# Designing a minibinder against a DUF1540 domain

Small polar side chains and exposed backbone are awkward things to bind, because water already satisfies them. A binder must replace the hydrogen bonds it displaces while finding enough nonpolar surface to bury. That is the problem on this target, a DUF1540 domain-containing protein from Eubacteriales, where strands and loops present many serines, asparagines and glycines among larger residues. All structures and binding effects described here come from computation, not experiment.

Target sequence: MTNCQCNVDSCASNQNGCCCRPSIYVSGAGAQNSTATCCGSYVPKSNEFSNSVQYSSPNQSLNIGCNATNCTHNRSHKCSANSVCISCGSSGSECATFCSR

Starting binder, 91 residues: SNYFLEFLIWEIENGGFILLTPKQKKQLIDILKKASEAAQKAVAEKLKKHGHIPPKDRKAVLKAIKDMLKAGGAEDESAAEDAQELIDSLN

This is the structural model for those sequences.
Amino acid sequence: MTNCQCNVDSCASNQNGCCCRPSIYVSGAGAQNSTATCCGSYVPKSNEFSNSVQYSSPNQSLNIGCNATNCTHNRSHKCSANSVCISCGSSGSECATFCSR
Amino acid sequence: SNYFLEFLIWEIENGGFILLTPKQKKQLIDILKKASEAAQKAVAEKLKKHGHIPPKDRKAVLKAIKDMLKAGGAEDESAAEDAQELIDSLN
Repeated sequence: MTNCQCNVDSCASNQNGCCCRPSIYVSGAGAQNSTATCCGSYVPKSNEFSNSVQYSSPNQSLNIGCNATNCTHNRSHKCSANSVCISCGSSGSECATFCSR
Repeated sequence: SNYFLEFLIWEIENGGFILLTPKQKKQLIDILKKASEAAQKAVAEKLKKHGHIPPKDRKAVLKAIKDMLKAGGAEDESAAEDAQELIDSLN
């Protein structure tokens, strides 16, 4: 389990900087830096997802999968970092915690 | 090699499929591994939109997946048949 802060407030799963999903998957095959990564679990807010029922309270920690294998925190497509920050990026979102080998 | 299959495996094992047993999750993953990349993409996009609200009716979710596989035509026929078998085994 990894502590996750999410600054992407346009995501339907974001509640007060926390994620309501039990897990997320970060895309970034071949990434050399944070800007080449993206939260693949992002879904924009819409009438269908506005005020959506939460599965549980917003999670401070969750399971994070990731295919950015150049990141030092990546172990077999799972994030081993103690904490992760998902920030707004030029492609919508990015893992600000990415650290290249 | 493909992001959509990686996403699907992760989502089935760690996402909102809490109504499936570990054996049923493995069966679903095996079904999706047989599917074409186009079908894997379609299923991944569908599951992403529902992934933070766990489905209350596992048959409805599996039927939606089967219907997407059937829409893929002959190349996804075996996967669609296996999906129907999984649906039938839930009773």

The binder's first helix lays Y3, E6, F7 and W10 against the target's strands, all touching target Y25. From the third helix, binder K48 reaches the target's loops. Each mutant is compared with the working design, the best found so far.

## E to M at position 11, K to R at position 48

Binder E11, which grazes target R21, becomes methionine. Arginine replaces K48, which makes a backbone hydrogen bond with target R21 and packs against S41 and V43.

The modelled interface deteriorates sharply, leaving no reliable pose, and the starting design stays. Arginine preserves the charge, so its broader tip may fit poorly, though the lost glutamate could also be responsible.

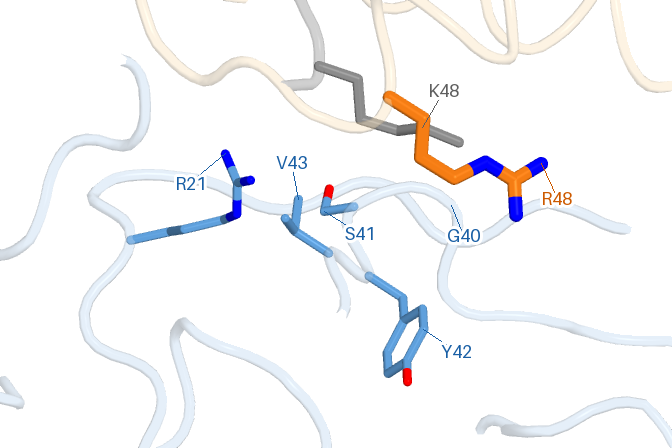
K to R at position 48 near target R21, S41 and V43, with the old side chain gray, the new one orange and target residues blue. Only one of the repeated predictions is pictured each time, with dashes for its possible hydrogen bonds; some don't hold up in repeat predictions, and the text doesn't count them.

## K to D at position 48, P to D at position 54

Aspartate replaces both K48, with its contacts to the target's loops, and P54, a binder loop residue with no consistent contact.

The pair is computed to be highly unfavorable and is dropped. The model cannot place this binder with confidence. Aspartate shortens the lysine's reach and reverses its charge, while removing proline may loosen the loop.

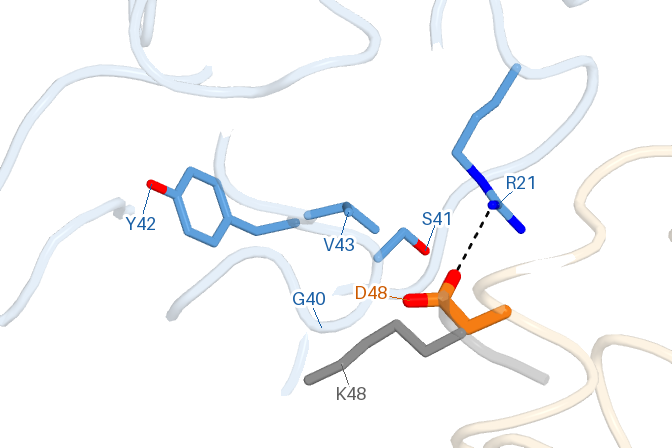
K to D at position 48, with target R21, S41 and V43.

## W to I at position 10, N to K at position 14

Binder W10 covers target S23, Y25, N63, I64, G65 and K78 and hydrogen-bonds to the I24 backbone. It becomes isoleucine, while lysine replaces N14, a loop residue brushing target P22, S23 and N63.

This mutant fares far worse, with no dependable pose, and is discarded. A short, branched side chain probably cannot cover the strands as a flat ring does, although K14 may contribute.

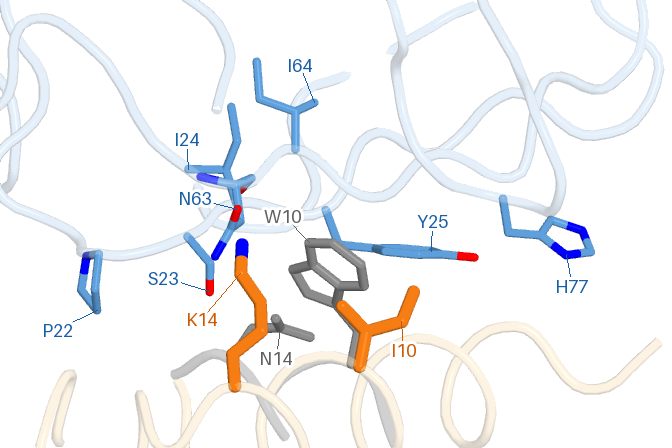
W to I at position 10 and N to K at position 14, laid onto the earlier pose near target S23, Y25 and N63.

## Y to T at position 3, E to Q at position 6, W to Y at position 10

Three changes fall on the first helix. Binder Y3 rests on target Y25 and S27, E6 hydrogen-bonds to target Y25 and N67, and W10 spans the strands.

The modelled interface deteriorates badly, so none is kept. No trustworthy pose remains. Losing one ring, shrinking another and neutralizing a hydrogen-bond acceptor plausibly removes too much support around target Y25.

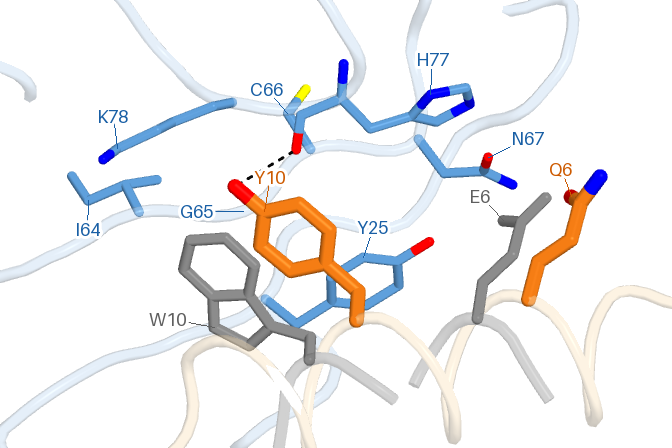
W to Y at position 10 and E to Q at position 6, with target Y25, G65 and N67.

## Y to K at position 3, E to R at position 6, W to E at position 10

The same three binder residues, all touching target Y25, now receive new, charged side chains.

The combination is computed to be very unfavorable and is rejected, its binding mode unresolved. Charges are costly to bury where rings once packed, and arginine cannot accept hydrogen bonds as glutamate does. Either could matter.

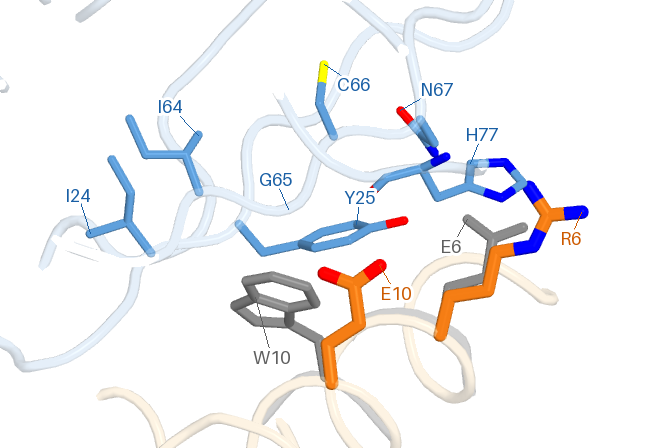
W to E at position 10 and E to R at position 6, laid onto the earlier pose near target Y25, I64 and N67.

## E to Q at position 11, I to V at position 18, K to I at position 48

Binder E11 lightly touches target R21, loop residue I18 has no lasting contact, and K48 engages target R21, S41 and V43.

Again the model shows a large deterioration and no credible pose, and the working design stands. The first two changes are chemically mild, so suspicion falls on I48, which lacks lysine's length and amino group.

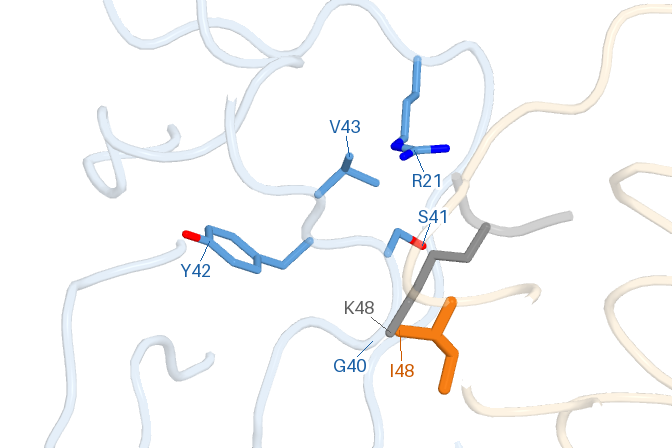
K to I at position 48, with target R21, S41 and V43.

## Y to H at position 3, N to L at position 14

Histidine replaces binder Y3, which lies on target Y25 and S27. Leucine replaces N14 at the fringe of target P22, S23 and N63.

The computed effect is strongly unfavorable, and this poorly placed mutant is set aside. Histidine offers less nonpolar surface, and leucine puts a greasy group near polar neighbors, but their effects cannot be separated.

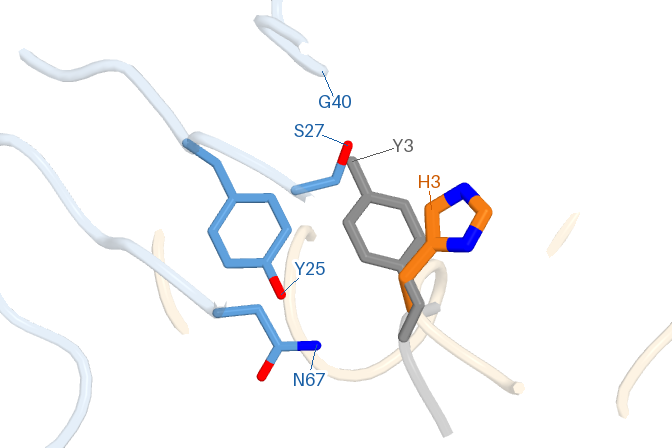
Y to H at position 3, with target Y25 and S27.

## F to G at position 7, G to S at position 15

Binder F7, packed against target Y25, becomes glycine. Loop residue G15, just touching target P22 and S23, becomes serine.

The modelled interface deteriorates severely, and neither change survives. No convincing pose emerges. Glycine removes a ring and tends to destabilize helices, while serine may strain a turn that relies on glycine's flexibility.

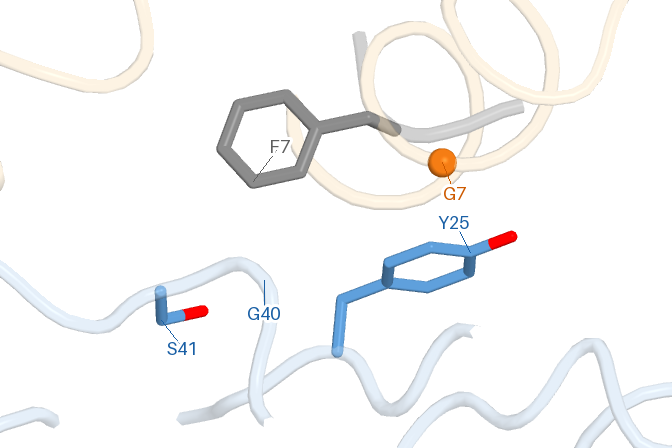
F to G at position 7, with target Y25, G40 and S41.

## W to F at position 10, K to M at position 49

Phenylalanine replaces binder W10, with its broad strand contacts and its bond to target I24. Methionine replaces K49, a third-helix residue skimming target V43 and F49.

The modelled interface improves, and this becomes the working design. F10 gives up the I24 bond and S23 contact but still covers target Y25, N63, I64, G65 and K78. M49 packs against target V43 and F49, nonpolar partners that probably suit it better than they suit lysine. Binder N14 also gains hydrogen bonds with target N63 and K78. Either change, or both, could explain the gain.

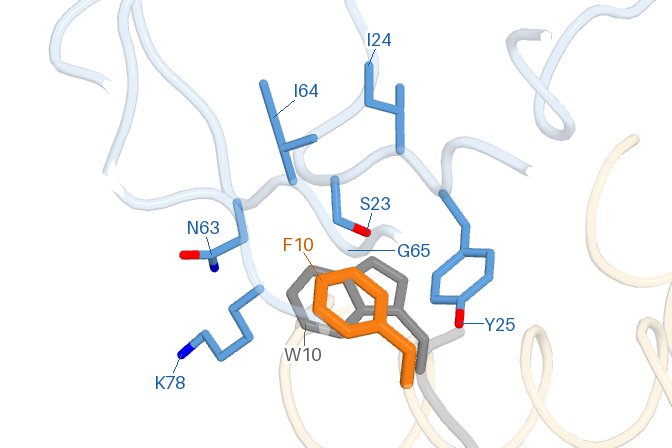
W to F at position 10, with target Y25, N63, I64 and G65.

## F to Q at position 10, G to Q at position 15

Glutamine replaces binder F10, which sits across the strands, and G15, at the edge of target P22 and S23.

The result is computed to be much less favorable, without a reliable pose, so F10 and G15 remain. A flexible amide likely substitutes poorly for a nonpolar ring, and the loop may again miss its glycine.

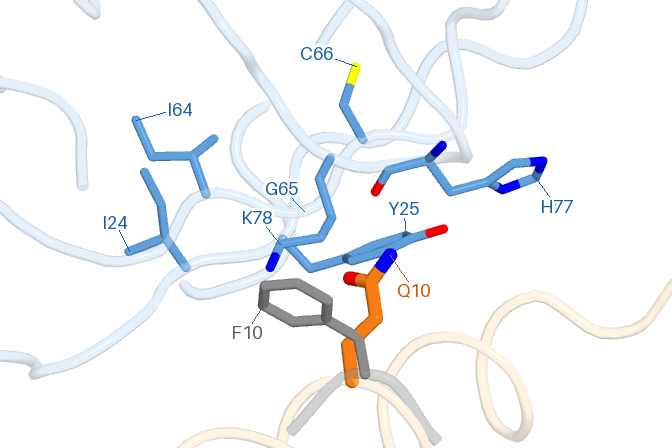
F to Q at position 10, laid onto the earlier pose near target Y25, I64 and G65.

## E to A at position 11, N to H at position 14, K to Y at position 48

In the working design, binder E11 hydrogen-bonds to target S23, and N14 to N63 and K78. K48 now bonds to the backbone of target G40 and Y42, in addition to its R21 bond.

The modelled interface deteriorates greatly and cannot be positioned confidently. All three changes are dropped. Disturbing so many polar links together is the likely cause.

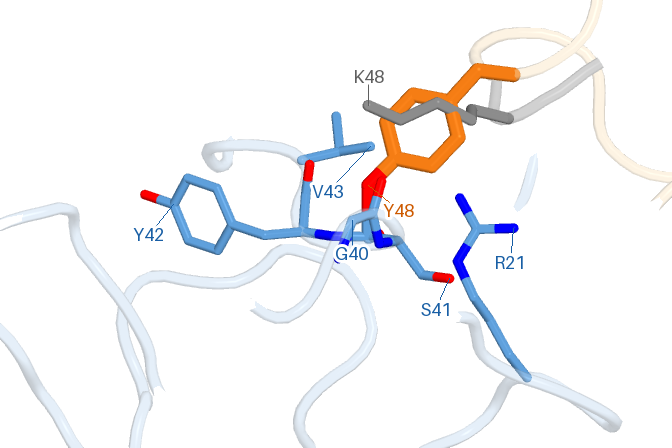
K to Y at position 48, with target R21, G40 and Y42.

## F to Y at position 10, K to F at position 48

Binder F10, on the strands, gains a hydroxyl, while phenylalanine replaces K48 beside target G40 and Y42.

This mutant too is computed to be highly unfavorable, yields no dependable pose and is discarded. Phenylalanine's side chain cannot donate hydrogen bonds to backbone carbonyls, and the new hydroxyl may lack room or a partner.

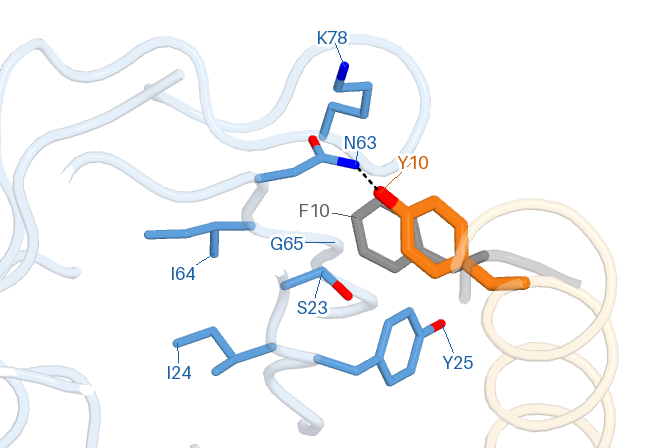
F to Y at position 10, with target Y25, I64 and G65.

## H to F at position 50, G to I at position 51, H to N at position 52

These neighbors lie in the binder loop after the third helix. H50 only grazes target V53, G51 target R21, and H52 target Q54.

Together the changes are computed to be favorable, and all enter the working design. F50 makes a backbone hydrogen bond with target R21, I51 packs against C20, R21, V53 and S56, and N52 brushes P22 and Y55. Binder M49 gains a backbone bond with target S52, and binder P54 settles against Y55. Isoleucine probably fills space that glycine left empty, though it is not tested alone.

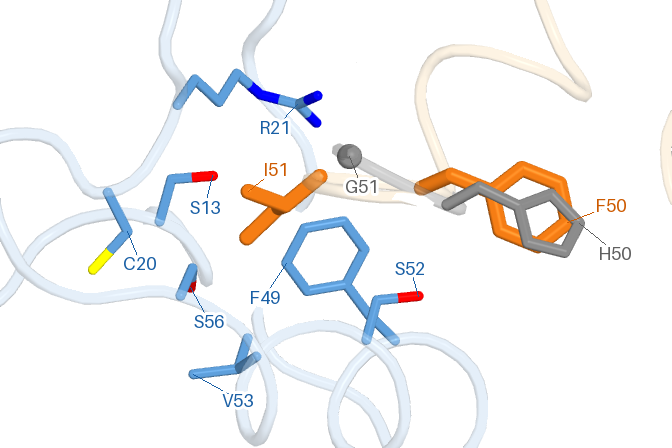
G to I at position 51 and H to F at position 50, with target C20, R21 and V53.

## Y to F at position 3, E to Y at position 11

Binder Y3, on target Y25 and S27, loses its hydroxyl. Tyrosine replaces E11, which hydrogen-bonds to target S23.

The modelled interface improves, and both changes are carried forward. F3 keeps the old contacts and adds target G40, whereas Y11 only skims S23. Binder F7 moves from target Y25 to S41, F10 picks up S23, and the N14 backbone bond switches from N63 to S23. Binder M49 loses its bond with target S52. The helix may be seated better, but these trades do not clearly explain the gain.

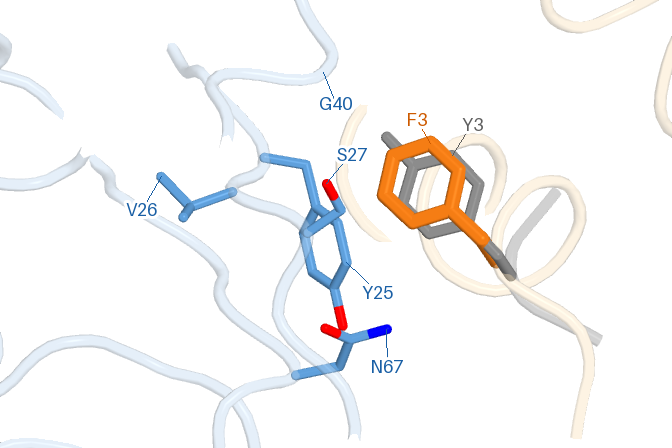
Y to F at position 3, with target Y25, S27 and G40.

## K to R at position 46, E to K at position 75

Neither binder K46, in the third helix, nor E75, in a loop, consistently touches the target.

The modelled interface is essentially unchanged, and the working design stays. The replacements make no steady contacts either, which probably explains why even a charge reversal matters little.

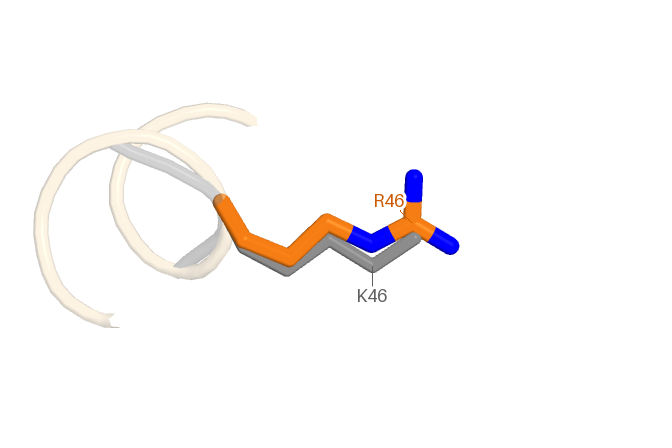
K to R at position 46, with no target residue close enough to draw.

## F to W at position 10, Y to E at position 11, I to G at position 51

Three binder positions return to their starting residues. F10 covers the strands, Y11 grazes target S23, and I51 now packs against target C20, R21 and F49.

The modelled interface deteriorates substantially, and the reversions are rejected. W10 and E11 recover their hydrogen bonds to target I24 and S23, but G51 makes no steady contact. Binder N14 trades its backbone bond with target S23 for one with N63, against which it no longer packs, and F50 leaves target S50. The restored bonds apparently cannot offset the lost packing, though no single change can be blamed.

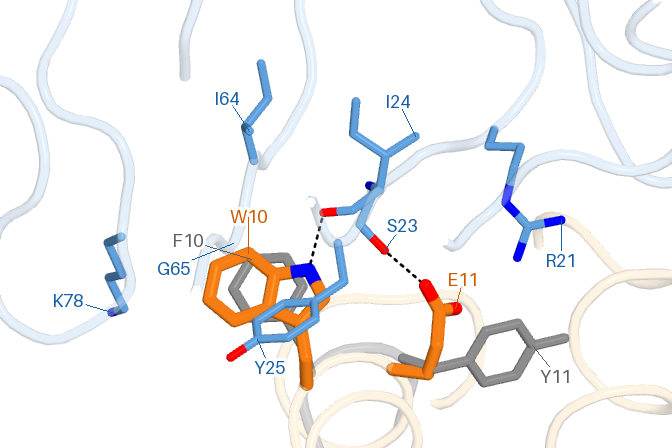
F to W at position 10 and Y to E at position 11, with target S23, I24 and Y25.

## V to I at position 43, E to K at position 75

The binder's own V43, in the third helix, gains a carbon, and E75 again becomes lysine. Neither original residue has a steady target contact.

The computed effect is about neutral, so neither change is adopted. Both replacements also stay off the interface.

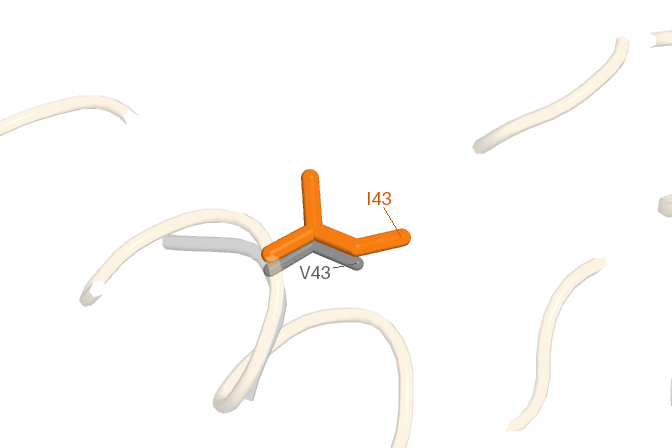
V to I at binder position 43, with no target residue near enough to draw.

## What this target wants from a binder

The best design carries F3, F10, Y11, M49, F50, I51 and N52. Its modelled interface is confidently placed and far better than the starting one.

Final sequence: SNFFLEFLIFYIENGGFILLTPKQKKQLIDILKKASEAAQKAVAEKLKMFINIPPKDRKAVLKAIKDMLKAGGAEDESAAEDAQELIDSLN

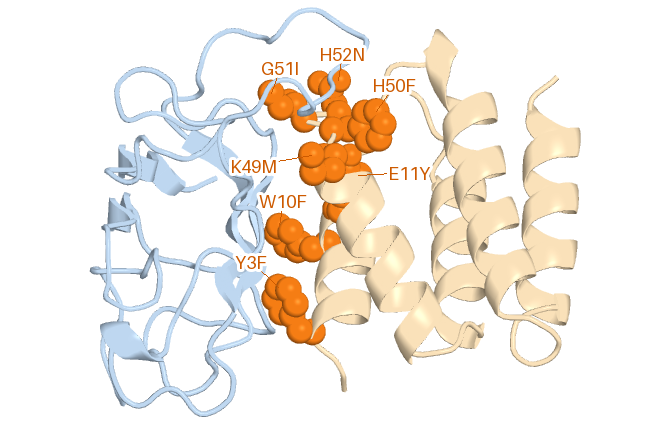
The final complex, with the target pale blue, the binder pale orange and side chains that differ from the start as orange spheres.

Every mutant combines changes, so preferences at single positions are inferences. Along the target's strands, the predictions favor phenylalanine at binder positions 3 and 10, flanking target Y25, with E6 hydrogen-bonding to Y25 and N67. Binder F7 rests on target S41, and N14 contacts S23 and N63. Tryptophan at position 10 also supports a pose, but mutants carrying isoleucine, tyrosine, glutamine or glutamate there do not.

At the target's loops, the predictions favor lysine at binder position 48, whose long reach and amino group suit the backbone of target G40 and Y42. Every mutant replacing it loses a reliable pose, even with arginine. Beside it, they favor nonpolar side chains: binder M49 against target V43 and F49, F50 against S50, and I51 against C20, R21 and F49, with P54 resting on S52 and V53.

The predictions argue against stripping rings from the first helix, putting charges in their place, or replacing binder N14 or G15. They show little preference among the residues tried at binder positions 43, 46 and 75.